The target was an acylphosphatase from Lachnospiraceae.

Target sequence: MQRRQLIFSGRVQGVGFRFTAGNIASDLGLTGWVKNNLDGTVTMEVQGDSLKIYQLIKELKNDGYIEIEHIESCSKDIVDNESKFRTIY

Starting nanobody, numbered sequentially along its chain: QVQLQESGGGLVQPGGSLRLSCAASGDILKIELIGWYRQSPGKQRELVATIFPDGIREHVYSVKGRFTISRENAKNAWYLQMNSLKPEDTGVYYCHAIFSDLRESWGQGTQVTVSS

In silico complex, binder last:
């Protein structure tokens, strides 16, 4: 169990990233949130099993419209009682 | 089973450089993700850098621009070039792999000490 903040760079806005991330994260039992940033990047906080977090990133990279060029990350403290993965607008 | 072995750790002055190596041996399946983690005394193991099969990299913010992960597929080896080292980079560095069947493997760790 870990929580990570991820900042995705590349062709990540306007390509269904947040919708796709939400569907994959929910299917994998991951919790957290995803948000578009003003600079064209996408920030995600994701919590769950470390291999499931890797699977989320792998599935996002396999999407036909999303092109991830770099991921910046940091560790975050676990959020107790988080049960959903939400899109922030 | 797959075994991972780190090398290249040691004592270095602030501002110096080290190059860590990881060699994989054993029943090597297709490697999906390779990376480096570190653990400072009294802290949890944290991600340093990973590289995906397509060459896309993930770095923790504190090492961006100073550390570079690279891969040598012909040797089942990968490296962490560590430049501009700081005392806060001190810790045990572990190589890490995720394989095509979603198993993961860890090395035993190599000590990096950055001190005057």
């Amino acid at each position: 169990m870990q929580r990570r903040q991820l900042i995705f760079s590349g062709r990540v806005q306007g390509v269904g990233f947040r919708f796709t991330a939400g569907n994959i994260a929910s299917d994998l039992g991951l919790t957290g949130w995803v948000k578009n940033n003003l600079d064209g990047t996408v920030t995600m906080e994701v919590q769950g099993d470390s291999l499931k977090i890797y699977q989320l990133i792998k599935e996002l990279k396999n999407d036909g419209y999303i092109e991830i060029e770099h991921i910046e990350s940091c560790s975050k403290d676990i959020v107790d009682n988080e049960s959903k993965f939400r899109t922030i607008y | 089973q797959v075994q991972l072995q780190e090398s290249g750790g040691g004592l270095v002055q602030p501002g110096g450089s080290l190059r860590l190596s990881c060699a994989a041996s054993g029943d090597i399946l297709k490697i999906e993700l390779i990376g480096w983690y570190r653990q400072s005394p009294g802290k949890q193991r944290e991600l340093v850098a990973t590289i995906f099969p397509d060459g896309i990299r993930e770095h923790v913010y504190s090492v961006k621009g100073r550390f570079t992960i690279s891969r040598e597929n012909a040797k089942n080896a990968w490296y962490l070039q560590m430049n501009s080292l700081k005392p806060e980079d001190t810790g045990v560095y572990y190589c890490h792999a995720i394989f095509s069947d979603l198993r993961e493997s860890w090395g035993q760790g190599t000590q990096v000490t950055v001190s005057s």

The structures and binding effects described here, however plausible, are predictions rather than measurements.

## Variant 1: positions 32 and 58

The binder swaps were E to D at position 32 (CDR1) and E to L at position 58 (CDR2). E32 had hydrogen-bonded to target Y54 and paired with target K58. E58 had formed a salt bridge with target R4, lain against I71 and S73, and hydrogen-bonded to S73. The pair was predicted to be unfavorable for binding, so the starting design remained the running best. No reliable pose emerged, leaving the cause unclear.

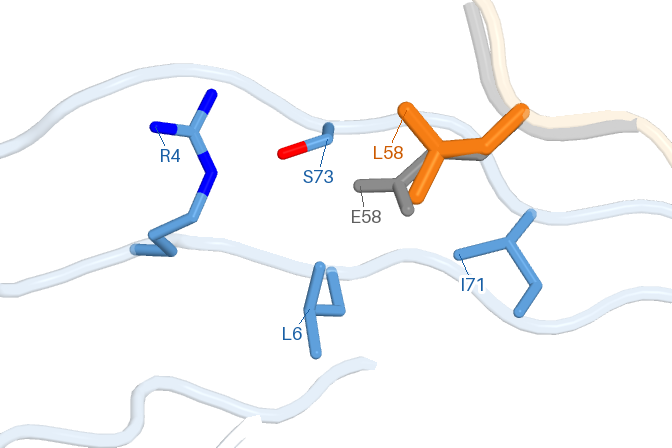
E to L at position 58 near target R4, L6, I71 and S73, with the old side chain gray, the new one orange and target residues blue. Each close-up shows one of several predicted models, with close polar atoms joined by dashes; the discussion ignores those that don't recur across predictions.

## Variant 2: positions 52 and 102

This variant made F to V at position 52 (CDR2) and L to F at position 102 (CDR3). Both old residues had touched target Y54, and F52 also reached I57 and K61. In silico, affinity declined sharply relative to the running best. The binder could not be placed with confidence, but valine may have been too small to cover that helical surface.

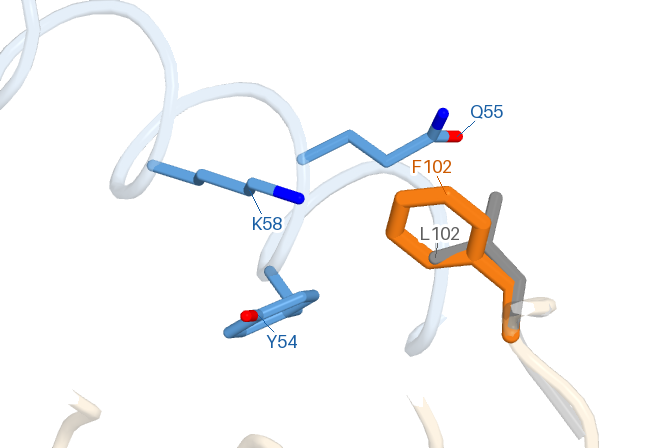
L to F at position 102, overlaid on the earlier pose, near target Y54, Q55 and K58.

## Variant 3: positions 56 and 104

Next came I to V at position 56 (CDR2) and E to Q at position 104 (CDR3). I56 had contacted target I68 and E69, while E104 grazed target L51. This binder was predicted to outperform the running best and replaced it. V56 retained I68, and Q104 settled against L51, perhaps because an uncharged amide suits a hydrophobic neighbor better than a carboxylate does.

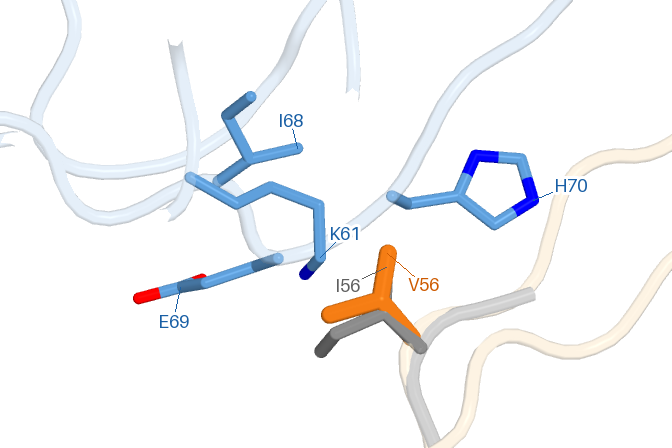
I to V at position 56 near target K61, I68, E69 and H70.

## Variant 4: positions 54 and 57

The swaps were D to E at position 54 and R to H at position 57, both in CDR2. D54 had formed a salt bridge with target K61, and R57 a main-chain hydrogen bond with target I71. Together they were computed to be strongly unfavorable. Both interactions survived and V56 reached I71, but H57 bonded to target H70 while binder H59 lost its own bond there. That exchange may have been costly.

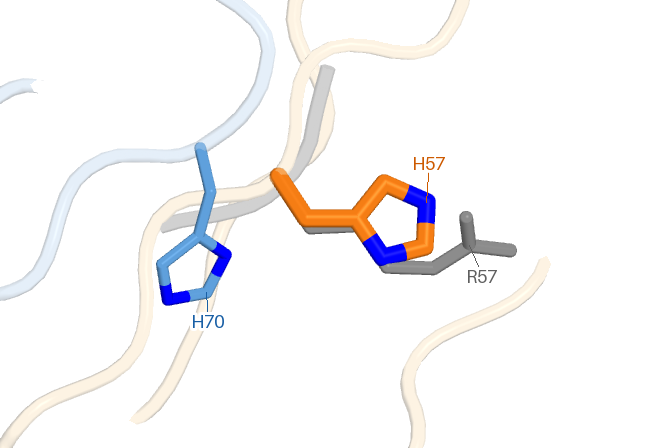
R to H at position 57 near target H70.

## Variant 5: positions 59 and 98

Here the swaps were H to Y at position 59 (CDR2) and I to F at position 98 (CDR3). H59 had hydrogen-bonded to target H70 and, backbone to backbone, to I71 and S73. I98 had rested on target L51 and Y54. Modelled affinity fell far below the running best. The pose shifted: Y59 only brushed L51, F98 met target K61, and binder L102 and Q104 lost Y54 and L51, respectively. The larger rings possibly did not fit the original arrangement.

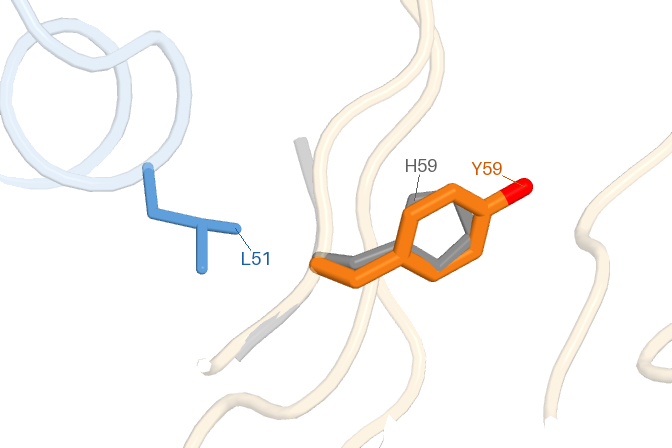
H to Y at position 59 near target L51, with the old binder overlaid on the new pose.

## Variant 6: positions 56 and 59

This variant combined V to D at position 56 with H to F at position 59. V56 had touched target I68, and H59 had bonded to target H70, I71 and S73. It was predicted to underperform the running best by far. No dependable pose resulted. Aspartate plausibly suited hydrophobic I68 poorly, and phenylalanine cannot make histidine's side-chain hydrogen bond.

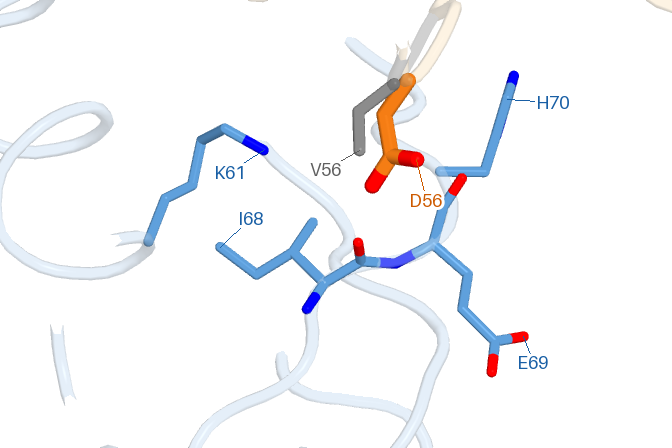
V to D at position 56, overlaid on the earlier pose, near target K61, I68, E69 and H70.

## Variant 7: positions 33 and 102

The swaps were L to F at position 33 (CDR1) and L to V at position 102. Both leucines had leaned on target Y54, and L102 also on Q55. The combination was predicted to be unfavorable. F33 contacted target Y54 and K58, but V102 only skimmed L51 and Q55. Binder E32 lay against K58 and lost its Y54 hydrogen bond, while binder T50 gained one. Valine probably lacked the reach to hold Y54.

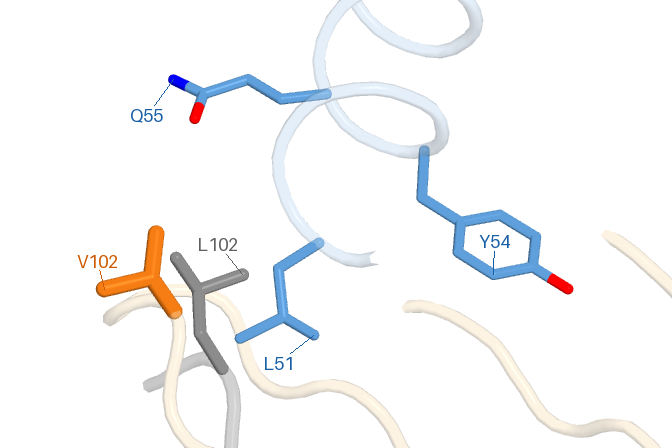
L to V at position 102 near target L51, Y54 and Q55.

## Variant 8: positions 33 and 52

Next were L to G at position 33 and F to P at position 52. L33 had touched target Y54, and F52 had spanned Y54, I57, K61 and I71. In silico, affinity dropped steeply from the running best. The pose was uncertain. Both swaps removed hydrophobic bulk around Y54, and either could have disturbed the binder's backbone.

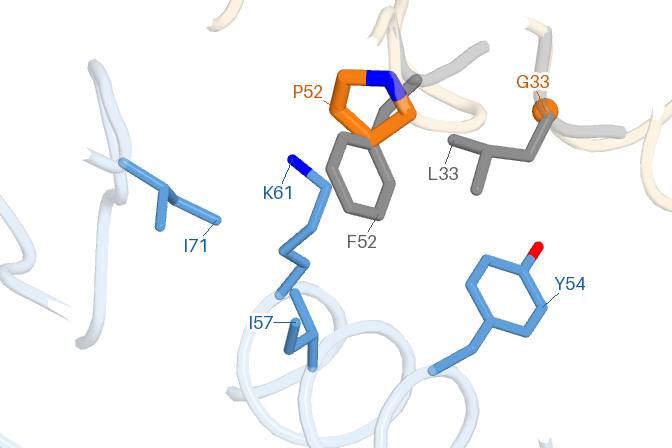
F to P at position 52 and L to G at position 33, overlaid on the earlier pose, near target Y54, I57, K61 and I71.

## Variant 9: positions 52 and 58

This variant made F to W at position 52 and E to L at position 58. F52 had covered target Y54, I57, K61 and I71, while E58 engaged target R4, I71 and S73. It was predicted to outperform the running best by far and took its place. W52 traded I71 for target K58, and its broader ring probably covered the helix better. L58 stayed against I71 and S73, and binder V60 also reached S73. The R4 salt bridge was lost and apparently dispensable.

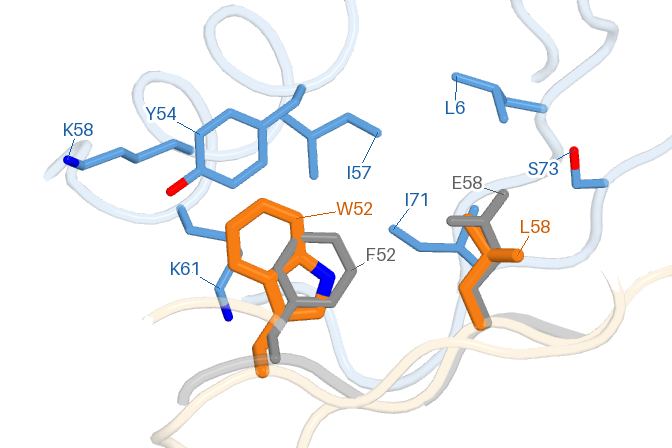
F to W at position 52 and E to L at position 58 near target L6, Y54, I57, K58, K61, I71 and S73.

## Variant 10: positions 57 and 58

The swaps were R to F at position 57 and L to Y at position 58. R57 had bonded to the backbone of target I71, and L58 had nestled against I71 and S73. The pair was computed to be highly unfavorable. The binder docked differently, with F57 making no lasting contact and Y58 meeting target S50 and L51. Adjacent rings may have disrupted the pairing with the target's strand.

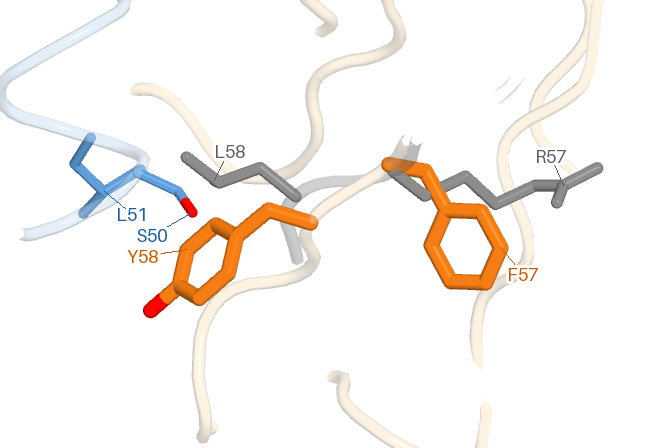
L to Y at position 58 and R to F at position 57 near target S50 and L51, with the old binder overlaid on the new pose.

## Variant 11: positions 56 and 58

Here the swaps were V to G at position 56 and L to V at position 58. The old side chains had contacted target I68, and I71 and S73, respectively. Modelled affinity declined greatly relative to the running best. No trustworthy pose was found, though shrinking both residues may have left too little nonpolar contact.

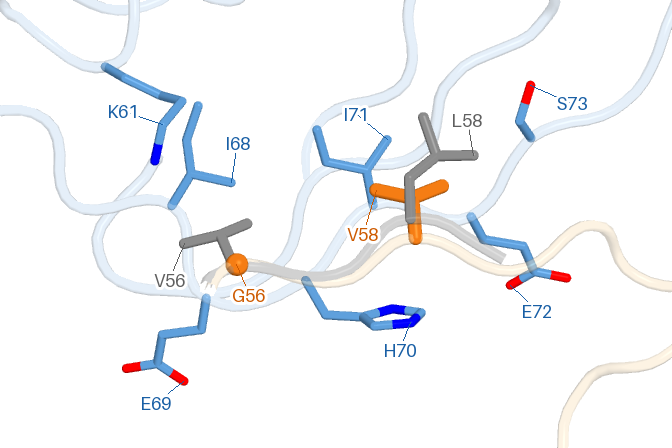
L to V at position 58 and V to G at position 56, overlaid on the earlier pose, near target K61 and I68 through S73.

## Variant 12: positions 28 and 32

This variant made I to V at position 28 and E to D at position 32, both in CDR1. I28 had no persistent target contact, while E32 bonded to target Y54 and K58. It was predicted to outperform the running best and succeeded it. V28 stayed clear and D32 kept both interactions, so the contacts did not explain the gain. Both swaps from variant 1 had now been retained, suggesting that their effects depended on context.

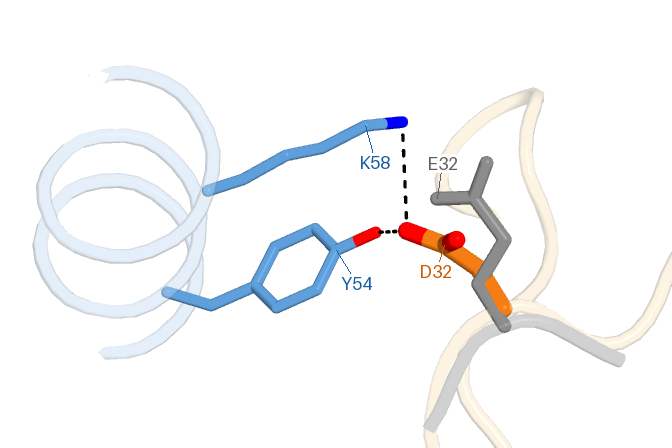
E to D at position 32 near target Y54 and K58.

## Variant 13: positions 33 and 104

The swaps were L to Y at position 33 and Q to Y at position 104. L33 had rested on target Y54, and Q104 on target L51. They were predicted to be strongly unfavorable together. Y33 still touched Y54, but Y104 left L51. That loss may have mattered, as may the extra bulk at 33.

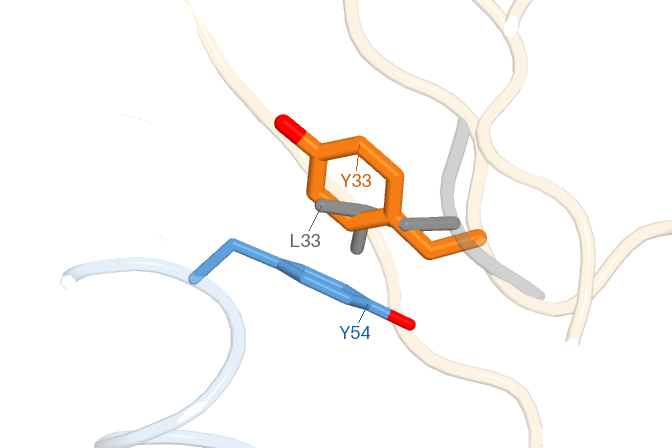
L to Y at position 33 near target Y54.

## Variant 14: positions 99 and 100

Next came F to L at position 99 and S to L at position 100, both in CDR3. F99 had grazed target Y54, and S100 had no stable contact. In silico, affinity improved, making this the running best. L99 still only brushed Y54, and L100 lightly touched target K58. Such faint contacts explained little, though the loop's shape may have changed.

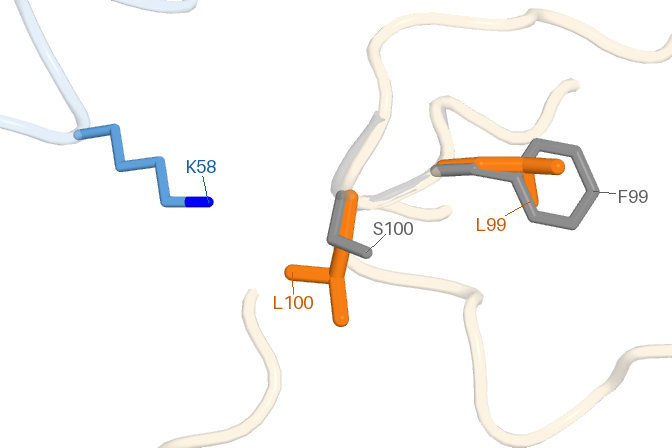
F to L at position 99 and S to L at position 100 near target K58.

## Variant 15: positions 58 and 98

This variant carried L to F at position 58 and I to S at position 98. L58 had contacted target I71 and S73, and I98 target L51 and Y54. It was predicted to fall far short of the running best. Its placement was unresolved. Serine offers little nonpolar surface, and phenylalanine may have crowded the strand.

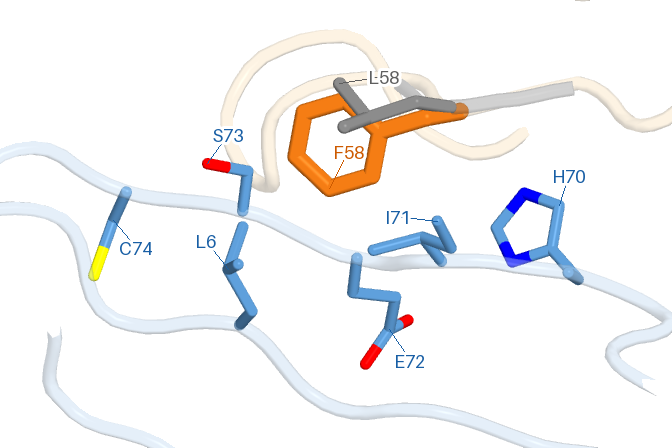
L to F at position 58, overlaid on the earlier pose, near target L6 and H70 through C74.

## Variant 16: positions 52 and 99

The swaps were W to D at position 52 and L to Y at position 99. W52 had covered target Y54, I57, K58 and K61, while L99 skimmed Y54. The pair was computed to be unfavorable. D52 made only a salt bridge with K61, and Y99 had no lasting contact. The charge pair probably could not replace the ring's broad packing.

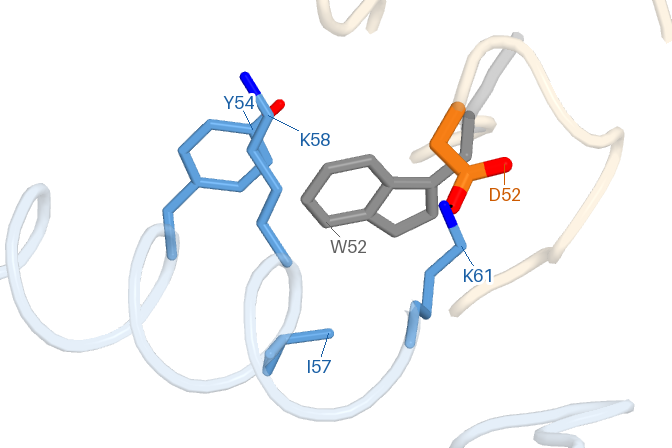
W to D at position 52 near target Y54, I57, K58 and K61.

## Variant 17: positions 98 and 102

Here the swaps were I to Y at position 98 and L to D at position 102. I98 had touched target L51 and Y54, and L102 target Y54 and Q55. Modelled affinity fell far below the running best. No firm pose emerged, but a bulky ring and a charge both seemed ill suited to this largely hydrophobic patch.

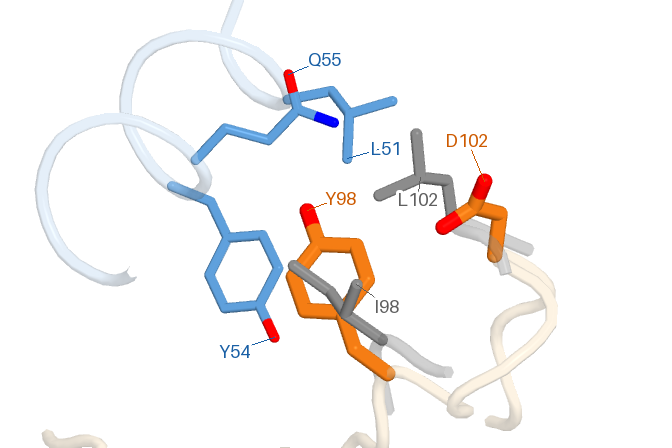
I to Y at position 98 and L to D at position 102 near target L51, Y54 and Q55.

## Variant 18: positions 57 and 102

This variant made R to Y at position 57 and L to V at position 102. R57 had bonded to target I71's backbone, and L102 had lain against target Y54 and Q55. It was predicted to underperform the running best badly. Y57 kept the backbone bond and leaned on target H70, while V102 touched only L51. Binder H59 lost its H70 bond, and W52 lost target Y54 and K58. As in variant 4, a ring at 57 may have competed for H70.

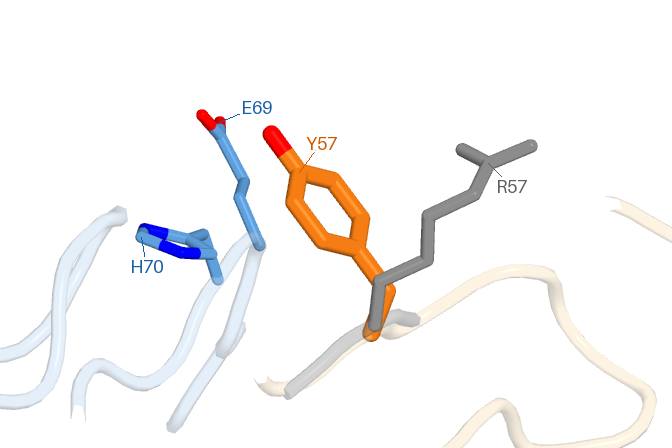
R to Y at position 57 near target E69 and H70.

## Variant 19: positions 98 and 99

The swaps were I to E at position 98 and L to I at position 99. I98 had rested on target L51 and Y54, and L99 had brushed Y54. The combination was predicted to be highly unfavorable. The pose was unreliable, though burying a charge against those residues would likely be costly.

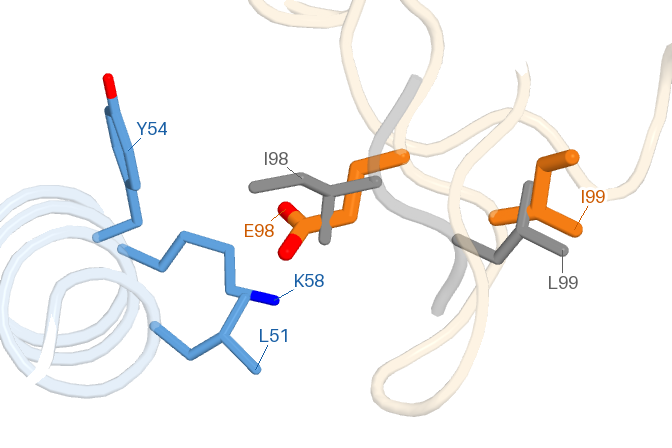
I to E at position 98 and L to I at position 99 near target L51, Y54 and K58.

## The resulting design

Variant 14 was the overall best, carrying the swaps from variants 3, 9, 12 and 14. It had a confidently modelled interface and was predicted to bind far better than the start.

Final sequence: QVQLQESGGGLVQPGGSLRLSCAASGDVLKIDLIGWYRQSPGKQRELVATIWPDGVRLHVYSVKGRFTISRENAKNAWYLQMNSLKPEDTGVYYCHAILLDLRQSWGQGTQVTVSS

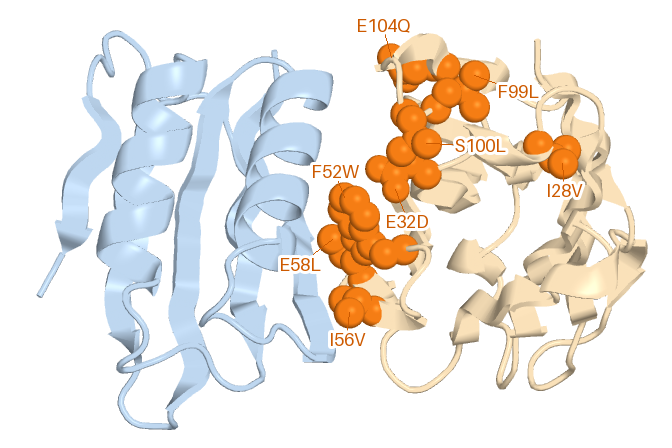
The final complex, with the target pale blue, the binder pale orange and side chains differing from the start as orange spheres.

## What the target wanted

Because swaps came in pairs, individual preferences remained inferences. On the target's helix, the predictions favored hydrophobic cover around Y54: a large aromatic at binder position 52 and medium aliphatic residues at 33, 98 and 102. Short acidic residues at 32 and 54 paired with target K58 and K61, and neutral Q104 met target L51.

Along the target's strand, they favored backbone pairing of binder R57, H59 and Y61 with I71 and S73, with H59 also bonding to H70. Binder V56 against target I68, L58 against I71 and S73, and K64 paired with target E72 supported that edge.

The predictions disfavored variants that shrank 52 or 102, put rings at 33, 57, 58 or 98, replaced H59, or introduced charge at 56, 98 or 102.